# Reshaping a nanobody against a DUF3303 protein

The starting design is a 113-residue nanobody set against a DUF3303 domain-containing protein from Alphaproteobacteria. Every structure and binding effect described here comes from computation, with nothing measured.

Target sequence: MNVFFHGTISAGFEVLKTRIEDHMAGEMGKWVSEYRLADLGDGEVMCAMNVTDMESFGSLISSPEEAQWDIDNGAKYKSYMMEEMQDG

Starting nanobody: QVQLQESGGGLVQPGGSLRLSCAASGTSISNDNLGWYRQAPGKERELVASIFVLDFTNYAESVEGRFTISRDNVKNTLYLQMNSLKPEDTAMYYCRDQSDGSWGQGTQVTVSS

Modelled complex:
């Protein structure tokens, strides 16, 4: 996993889950090999993704369409890059 | 919640340049998804440029090649460099922190001879 999102979604966890599933069935599935989504309650969520094409993924998530979807559903999240720790 | 303050708007002739600034306070914007929007009279607000993790950027087709979004994490400030301005760029320009849901109050850009 190399990308992490943490935030809230006013429309609720199930709305986010469906959106991610739809994206994975479409173009995102070409650029993300796996993900884990966690419901923390009260609209708080976390998502980890293994992004294999960062440019295509970045273009999708910064697109006007995704920006509008986030506004419409009250999605607010911070984004982080992750690097796997090496075990000796 | 982040506080956003735009500046740098004004009246400029076609072909001119302006640099908009959006000073953020309250929290760091370094991990935030950020954007510039504009709204012309009688039109809906539209995304002009966005900047995301690792400084991935996206631009509206109408401004690509003319506008450049950037950020300075030390100054906690988002920028929009606008070159080759056209009358069609006349609008109120807003910065948005998508990660926080905050909007600035806007800065007017007017392109007229």
């Amino acid at each position: 996993m190399n990308v992490f999102f943490h935030g809230t979604i006013s429309a609720g966890f199930e709305v986010l889950k469906t959106r991610i599933e739809d994206h994975m069935a479409g173009e995102m599935g070409k650029w993300v090999s796996e993900y884990r989504l966690a419901d923390l309650g009260d609209g708080e969520v976390m998502c980890a993704m293994n992004v294999t094409d960062m440019e295509s993924f970045g273009s999708l998530i910064s697109s006007p369409e995704e920006a509008q979807w986030d506004i419409d559903n009250g999605a607010k999240y911070k984004s982080y890059m992750m690097e796997e720790m090496q075990d000796g | 919640q982040v506080q956003l303050q735009e500046s740098g708007g004004g009246l400029v002739q076609p072909g001119g340049s302006l640099r908009l600034s959006c000073a953020a306070s309250g929290t760091s914007i370094s991990n935030d998804n950020l954007g510039w929007y504009r709204q012309a009279p009688g039109k809906e607000r539209e995304l002009v440029a966005s900047i995301f993790v690792l400084d991935f950027t996206n631009y509206a087709e109408s401004v690509e090649g003319r506008f450049t979004i950037s950020r300075d994490n030390v100054k906690n400030t988002l920028y929009l460099q606008m070159n080759s301005l056209k009358p069609e760029d006349t609008a109120m320009y807003y910065c948005r922190d998508q990660s926080d849901g905050s909007w600035g109050q806007g800065t007017q850009v007017t392109v007229s001879s």

Numbering runs sequentially along each chain, not by an antibody scheme. The binder's CDR1 loop hydrogen-bonds to the target strand around Ser79. CDR2 covers a largely hydrophobic patch including target Met54, Ile61 and Met81, while CDR3 lies by target Asp70, Ile71 and Tyr77. Each step makes substitutions in the baseline, the best binder so far.

## Step 1: Asn31His/Leu54Ile/Ser99Trp

Asn31 hydrogen-bonds to target Ser79, Leu54 touches target Met81, and Ser99 bonds to the backbone of target Tyr77. Can all three be exchanged?

Prediction: Computed binding drops sharply, and no reliable pose emerges. Replacing small hydrogen-bonding groups with rings may disrupt the fit along the strand.

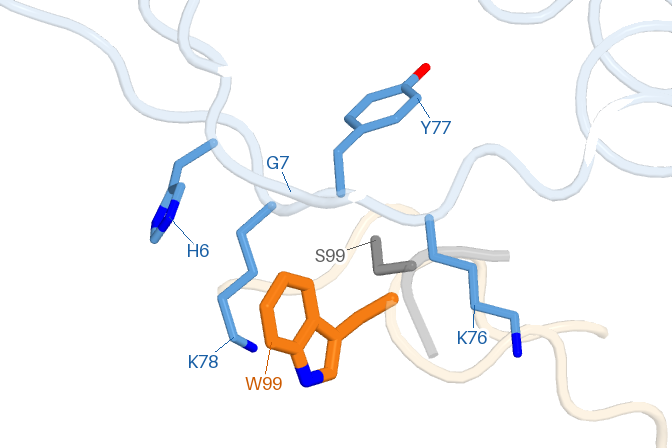
Ser99Trp near target Lys76, Tyr77 and Lys78, with the old side chain gray, the new one orange and target residues blue. These views use one predicted model apiece and draw its polar contacts as dashes; the description keeps to bonds found in a majority of the models.

## Step 2: Asn31Tyr

Asn31 also rests against target Tyr80. What happens with an aromatic ring here alone?

Prediction: The design is less likely to bind, by the model, and its placement is uncertain. Like histidine, tyrosine probably cannot reproduce the compact amide's bond to the target backbone.

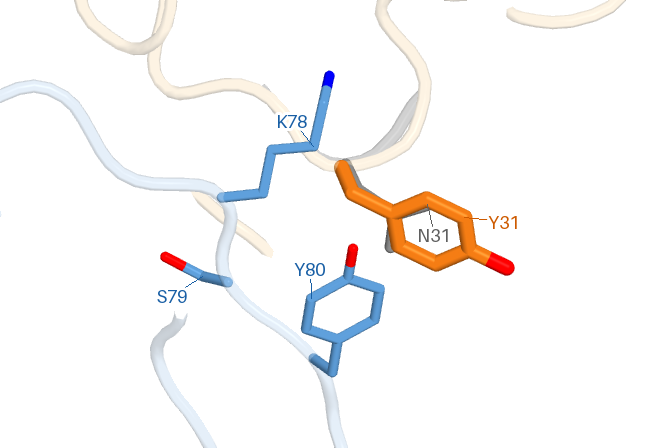
Asn31Tyr beside target Lys78, Ser79 and Tyr80.

## Step 3: Asp100Glu

Asp100 only grazes target Lys76. Does one more methylene matter?

Prediction: Computed binding rises greatly, and this becomes the baseline. Glu100 forms a salt bridge with target Lys78, apparently thanks to its longer reach. Binder Thr27 and Ser28 gain hydrogen bonds to the same lysine.

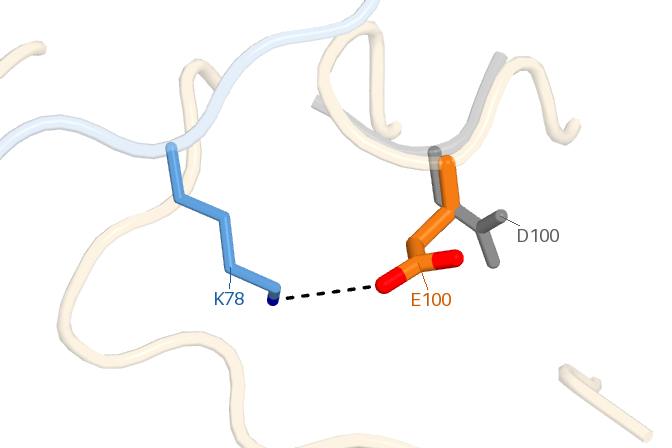
Asp100Glu with target Lys78.

## Step 4: Phe52Ile/Val53Leu/Phe56Tyr

Phe52 lies on target Ile61 and Ser62, Val53 on target Ser79 and Met81, and Phe56 on target Met54, Glu55 and Gly58. How does repacking CDR2 fare?

Prediction: The variant is predicted to bind much worse. Leu53 reaches target Val3, Met54 and Phe57, but Ile52 leaves target Ser62 and Tyr56 keeps only target Met54. Binder Thr27 and Ser28 also release target Lys78, so the losses may outweigh the new packing.

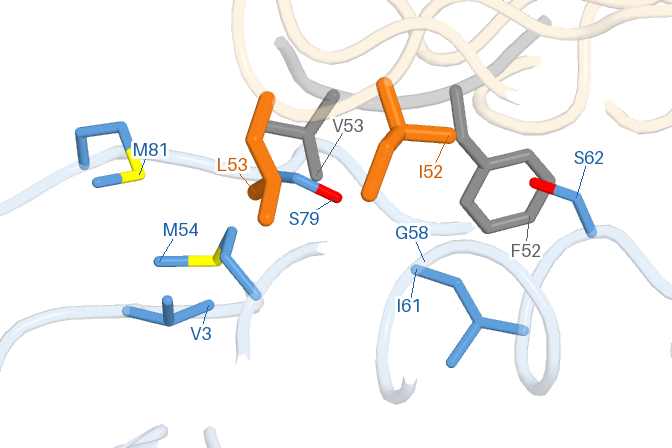
Val53Leu and Phe52Ile among target Val3, Met54, Ile61, Ser62 and Met81.

## Step 5: Ser28Trp/Asn33Trp/Val53Thr

Ser28 bonds through its backbone to target Lys78, Asn33 now skims target Tyr77 and Ser79, and Val53 contacts target Ser79 and Met81. What do two indoles and a hydroxyl bring?

Prediction: The result is far inferior by the score. Trp33 spreads over target Ile61, Ser62, Glu66 and Ala67, and Thr53 bonds to target Ser79. However, binder Gln98 loses its bonds to target Asp70 and Ala75, perhaps displaced by the added bulk.

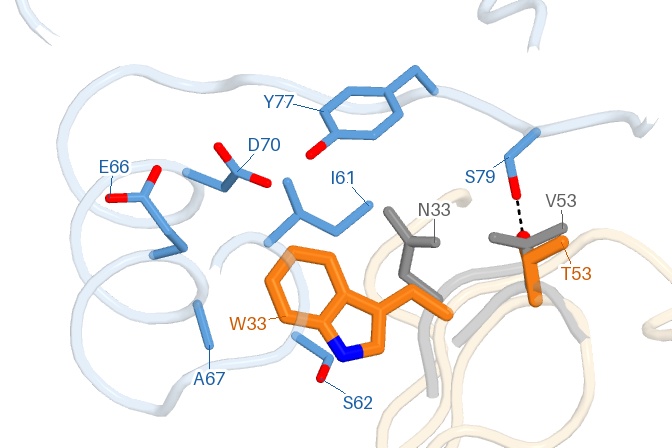
Asn33Trp and Val53Thr near target Ile61, Glu66, Ala67 and Ser79.

## Step 6: Phe56Pro/Thr57Ser/Asn58Asp

Phe56 covers target Met54, Glu55 and Gly58, while Asn58 meets target Ser62 and Thr57 brushes it. Does this stretch accept a proline and an acid?

Prediction: Computed binding falls steeply, leaving no dependable pose. Proline removes the aromatic cover and constrains the backbone, either of which could contribute.

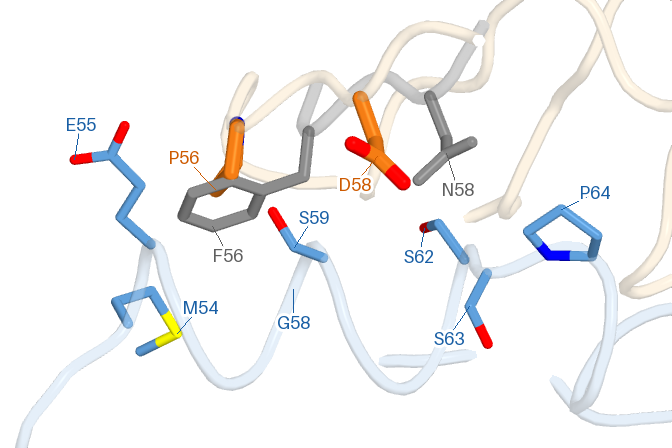
Asn58Asp and Phe56Pro along target Met54, Glu55, Gly58 and Ser62.

## Step 7: Asn33Ser/Phe52Leu/Glu100Arg

Asn33 sits lightly by target Tyr77, Phe52 touches target Ile61 and Ser62, and Glu100 pairs with target Lys78. What follows from two smaller residues and a reversed charge?

Prediction: By the model, binding is far less likely, and the complex is poorly defined. A plausible cause is that Arg100 replaces attraction to the lysine with repulsion.

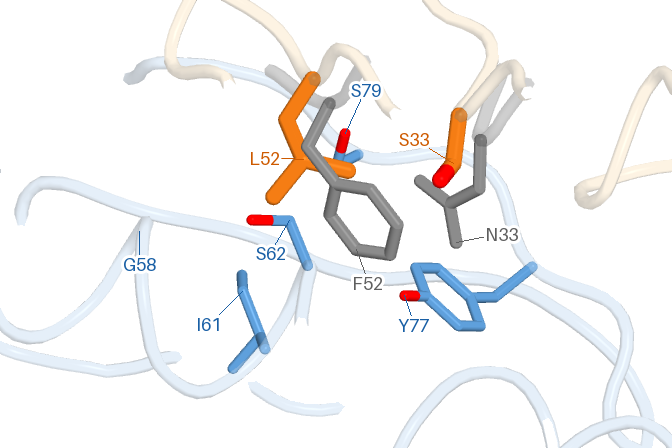
Phe52Leu and Asn33Ser near target Ile61, Ser62 and Tyr77.

## Step 8: Asp32Lys/Ser50Leu/Val53Ala

Asp32 forms a salt bridge with target Lys78, Ser50 bonds to the backbone of target Ser62, and Val53 touches target Met81. How does the interface respond?

Prediction: Much worse binding is predicted, with no trustworthy placement. Lys32 may repel the target lysine, Leu50 has no hydroxyl and Ala53 offers less packing, but their effects cannot be separated.

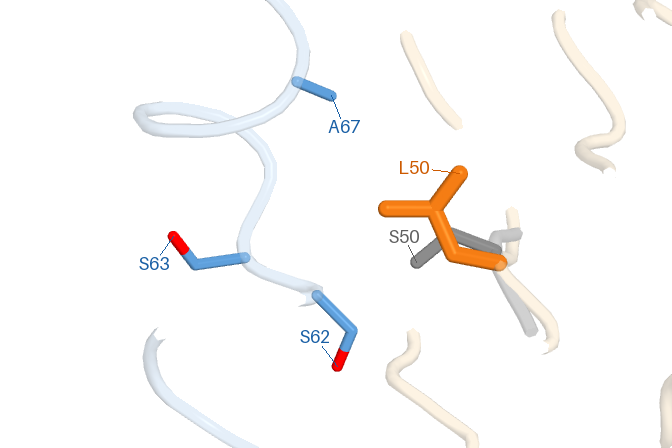
Ser50Leu beside target Ser62, Ser63 and Ala67.

## Step 9: Ser50Asn/Asn58Tyr/Gly101Ala

Ser50 and Asn58 both meet target Ser62, and Gly101 is just within reach of target Lys76. Does enlarging them change anything?

Prediction: Computed binding holds roughly level, so the baseline stays. Asn50 preserves the hydrogen bond, Tyr58 adds target Pro64, and Ala101 touches target Lys76. These extra contacts seem to add little.

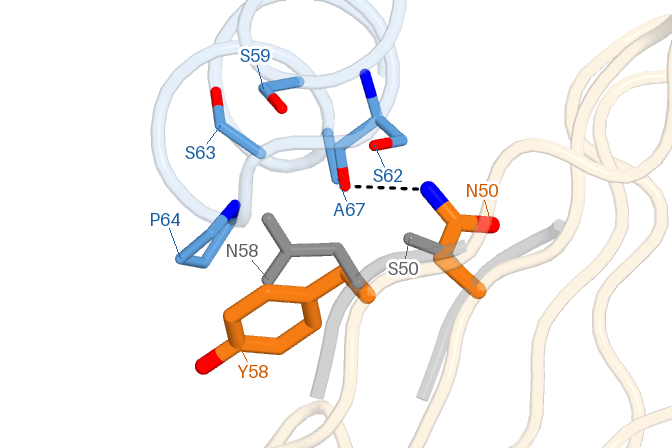
Asn58Tyr and Ser50Asn near target Ser62, Ser63 and Pro64.

## Step 10: Ser28Pro/Phe52Tyr/Gly101Leu

Ser28's backbone bonds to target Lys78, Phe52 rests on target Ile61 and Ser62, and Gly101 borders target Lys76. Where does this trio lead?

Prediction: It is markedly inferior by the score. Tyr52 keeps the same partners and Leu101 contacts target Lys76, but Pro28 and binder Thr27 no longer bond to target Lys78. Proline may have reshaped that part of CDR1.

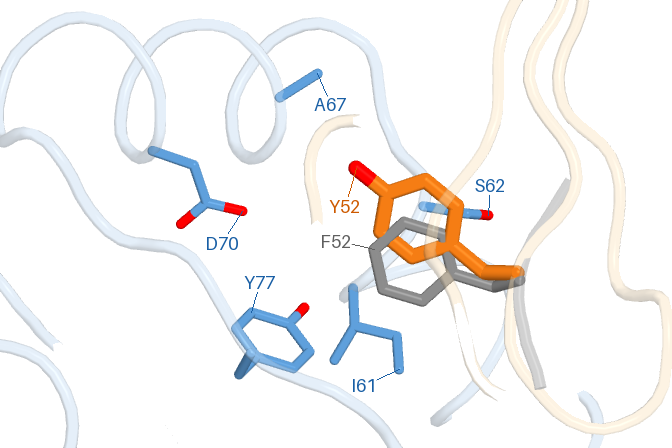
Phe52Tyr among target Ile61, Ser62, Asp70 and Tyr77.

## Step 11: Val53Leu/Phe56Tyr/Asn58Gly

Val53 contacts target Ser79 and Met81, Phe56 target Met54, Glu55 and Gly58, and Asn58 target Ser62. How do two substitutions from step 4 behave alongside a glycine?

Prediction: The design is predicted to bind better and becomes the baseline. Leu53 settles against target Val3, Phe57 and Ile61. Tyr56 retains the old ring's contacts, and both it and Gly58 bond through their backbones to target Ser62. Glycine may let the loop approach more closely. Binder Thr27 and Ser28 lose target Lys78 here too, so those bonds appear dispensable.

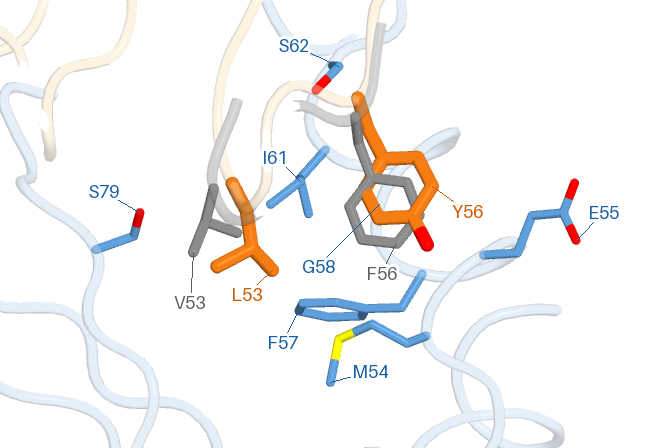
Phe56Tyr and Val53Leu against target Met54, Phe57, Gly58 and Ile61.

## Step 12: Tyr56Glu/Gly58Ser/Gly101His

Tyr56 lies across target Met54, Glu55 and Gly58, binder Gly58 bonds to target Ser62, and Gly101 grazes target Lys76. Do polar replacements suit these sites?

Prediction: Computed binding goes down heavily, and the pose is unresolved. Glu56 gives up the ring and would bring negative charge near target Glu55, a likely mismatch.

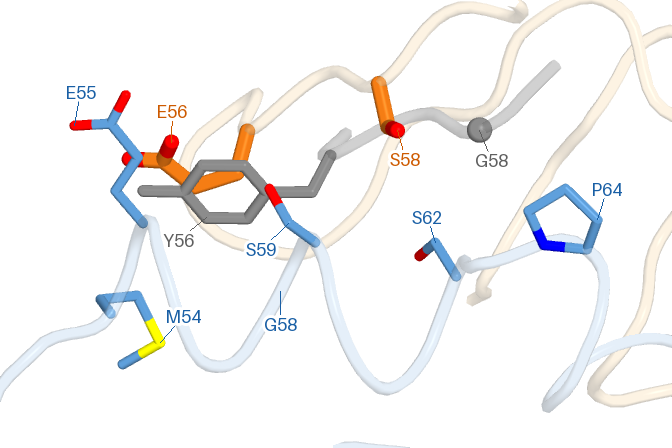
Tyr56Glu and Gly58Ser by target Met54, Glu55 and Ser62.

## Step 13: Phe52Ile/Thr57Ala/Gly58Asn

Phe52 now touches target Phe5, Ile61, Lys78 and Ser79. Thr57 skims target Ser62, to which binder Gly58 bonds. What if asparagine returns amid two smaller neighbors?

Prediction: This variant is much less likely to bind, by the model. Ile52 contacts target Gly58 and Ile61, Ala57 has no lasting partner, and Asn58 loses the backbone bond. Binder Asn33 also releases target Asp70, suggesting a looser seating.

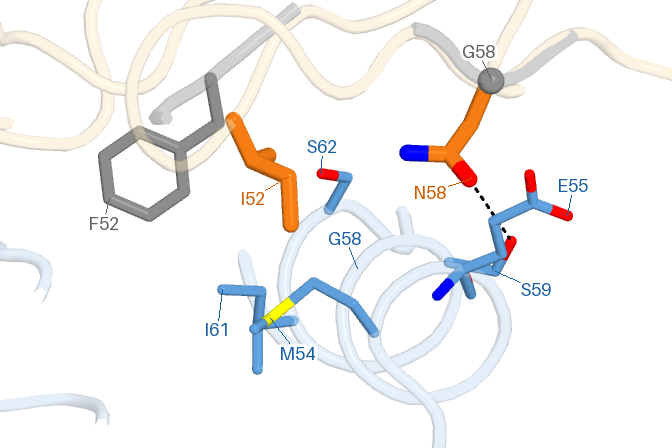
Phe52Ile and Gly58Asn near target Gly58, Ile61 and Ser62, with the old binder laid onto the new pose.

## Step 14: Ser30Glu/Asn33Leu/Gly58Asn

Ser30 has no regular partner, Asn33 bonds to target Asp70, and Gly58 to target Ser62. How does that reversion fare with CDR1 changes?

Prediction: Computed binding declines greatly. Glu30 stays unengaged, Leu33 touches target Ser62 instead of bonding to target Asp70, and Asn58 again lacks the backbone bond. Losing these polar links probably matters.

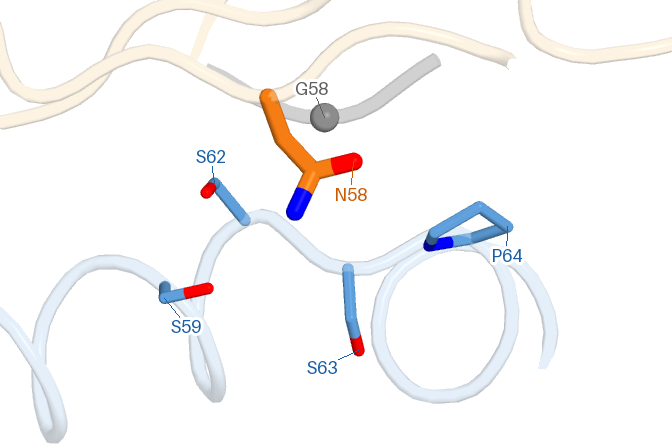
Gly58Asn beside target Ser59, Ser62, Ser63 and Pro64.

## Step 15: Leu54Met/Tyr59Phe/Ser99Thr

Leu54 touches target Met54 and Met81, Tyr59 brushes target Pro64, and Ser99 bonds to the backbone of target Tyr77. Are conservative swaps neutral?

Prediction: The design is predicted to bind far worse. The pose shifts, binder Met54 and Phe59 make no stable contact, and Thr99 leans on target Lys78 without the old bond. Binder Asn31 also leaves target Ser79. The contacts do not reveal which swap triggers the move.

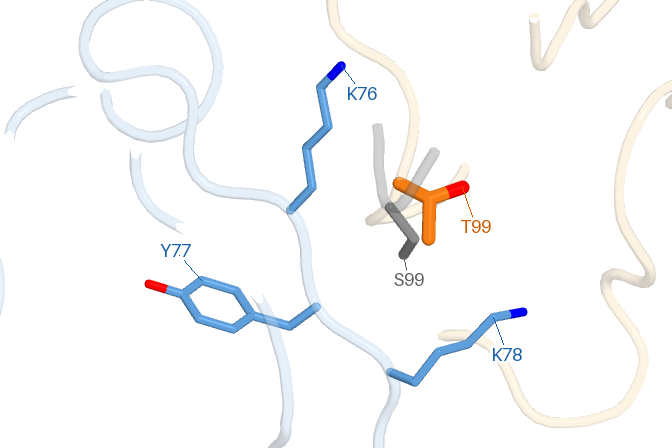
Ser99Thr beside target Lys76, Tyr77 and Lys78.

## Step 16: Ser30Arg/Asn33Arg/Phe52Ile

Ser30 is unengaged, Asn33 bonds to target Asp70, and Phe52 sits between target Ile61 and the strand. What do two arginines and an isoleucine do?

Prediction: The result is superior by the score and becomes the baseline. Arg33 forms a salt bridge with target Asp70 and hydrogen-bonds to target Tyr77 and the Ile61 backbone. Ile52 meets target Ile61, Ser62 and Tyr77, while Arg30 finds no steady partner. Since Ile52 also appeared in steps 4 and 13, its value may depend on making room for Arg33.

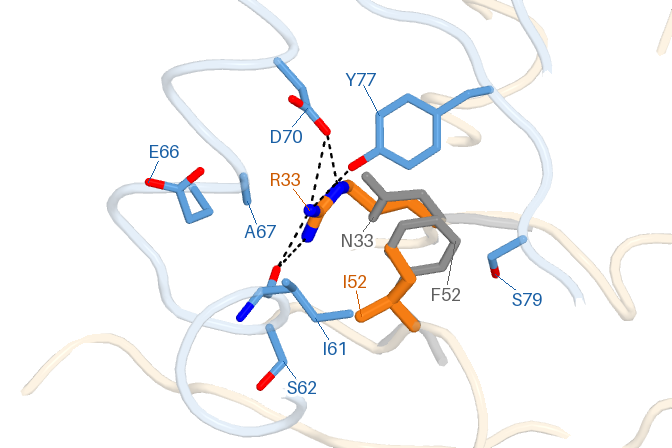
Phe52Ile and Asn33Arg among target Ile61, Ser62, Asp70 and Tyr77.

## What this target favors

The best design comes from step 16 and carries Ser30Arg/Asn33Arg/Phe52Ile/Val53Leu/Phe56Tyr/Asn58Gly/Asp100Glu. Its interface is confidently modelled, and it is predicted to bind far better than the start.

Final nanobody: QVQLQESGGGLVQPGGSLRLSCAASGTSIRNDRLGWYRQAPGKERELVASIILLDYTGYAESVEGRFTISRDNVKNTLYLQMNSLKPEDTAMYYCRDQSEGSWGQGTQVTVSS

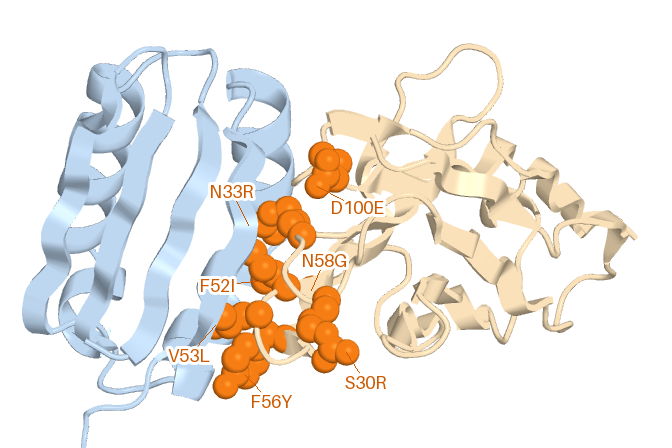
The final complex, with the target pale blue, the binder pale orange and side chains that differ from the start as orange spheres.

The predictions favor complementary charges: binder Asp32 and Glu100 at target Lys78, and binder Arg33 at target Asp70. Along the target strand they favor small hydrogen-bonding side chains, Asn31 and Ser99. The hydrophobic patch suits aliphatic binder residues at 52 to 54 and an aromatic ring at 56, with glycine at 58 apparently helping the backbone approach target Ser62.

They argue against rings at binder position 31, positive charges at 32 or 100, and losing the ring at 56. Only Asp100Glu and Asn31Tyr were tested alone, so the other preferences are inferences from combinations.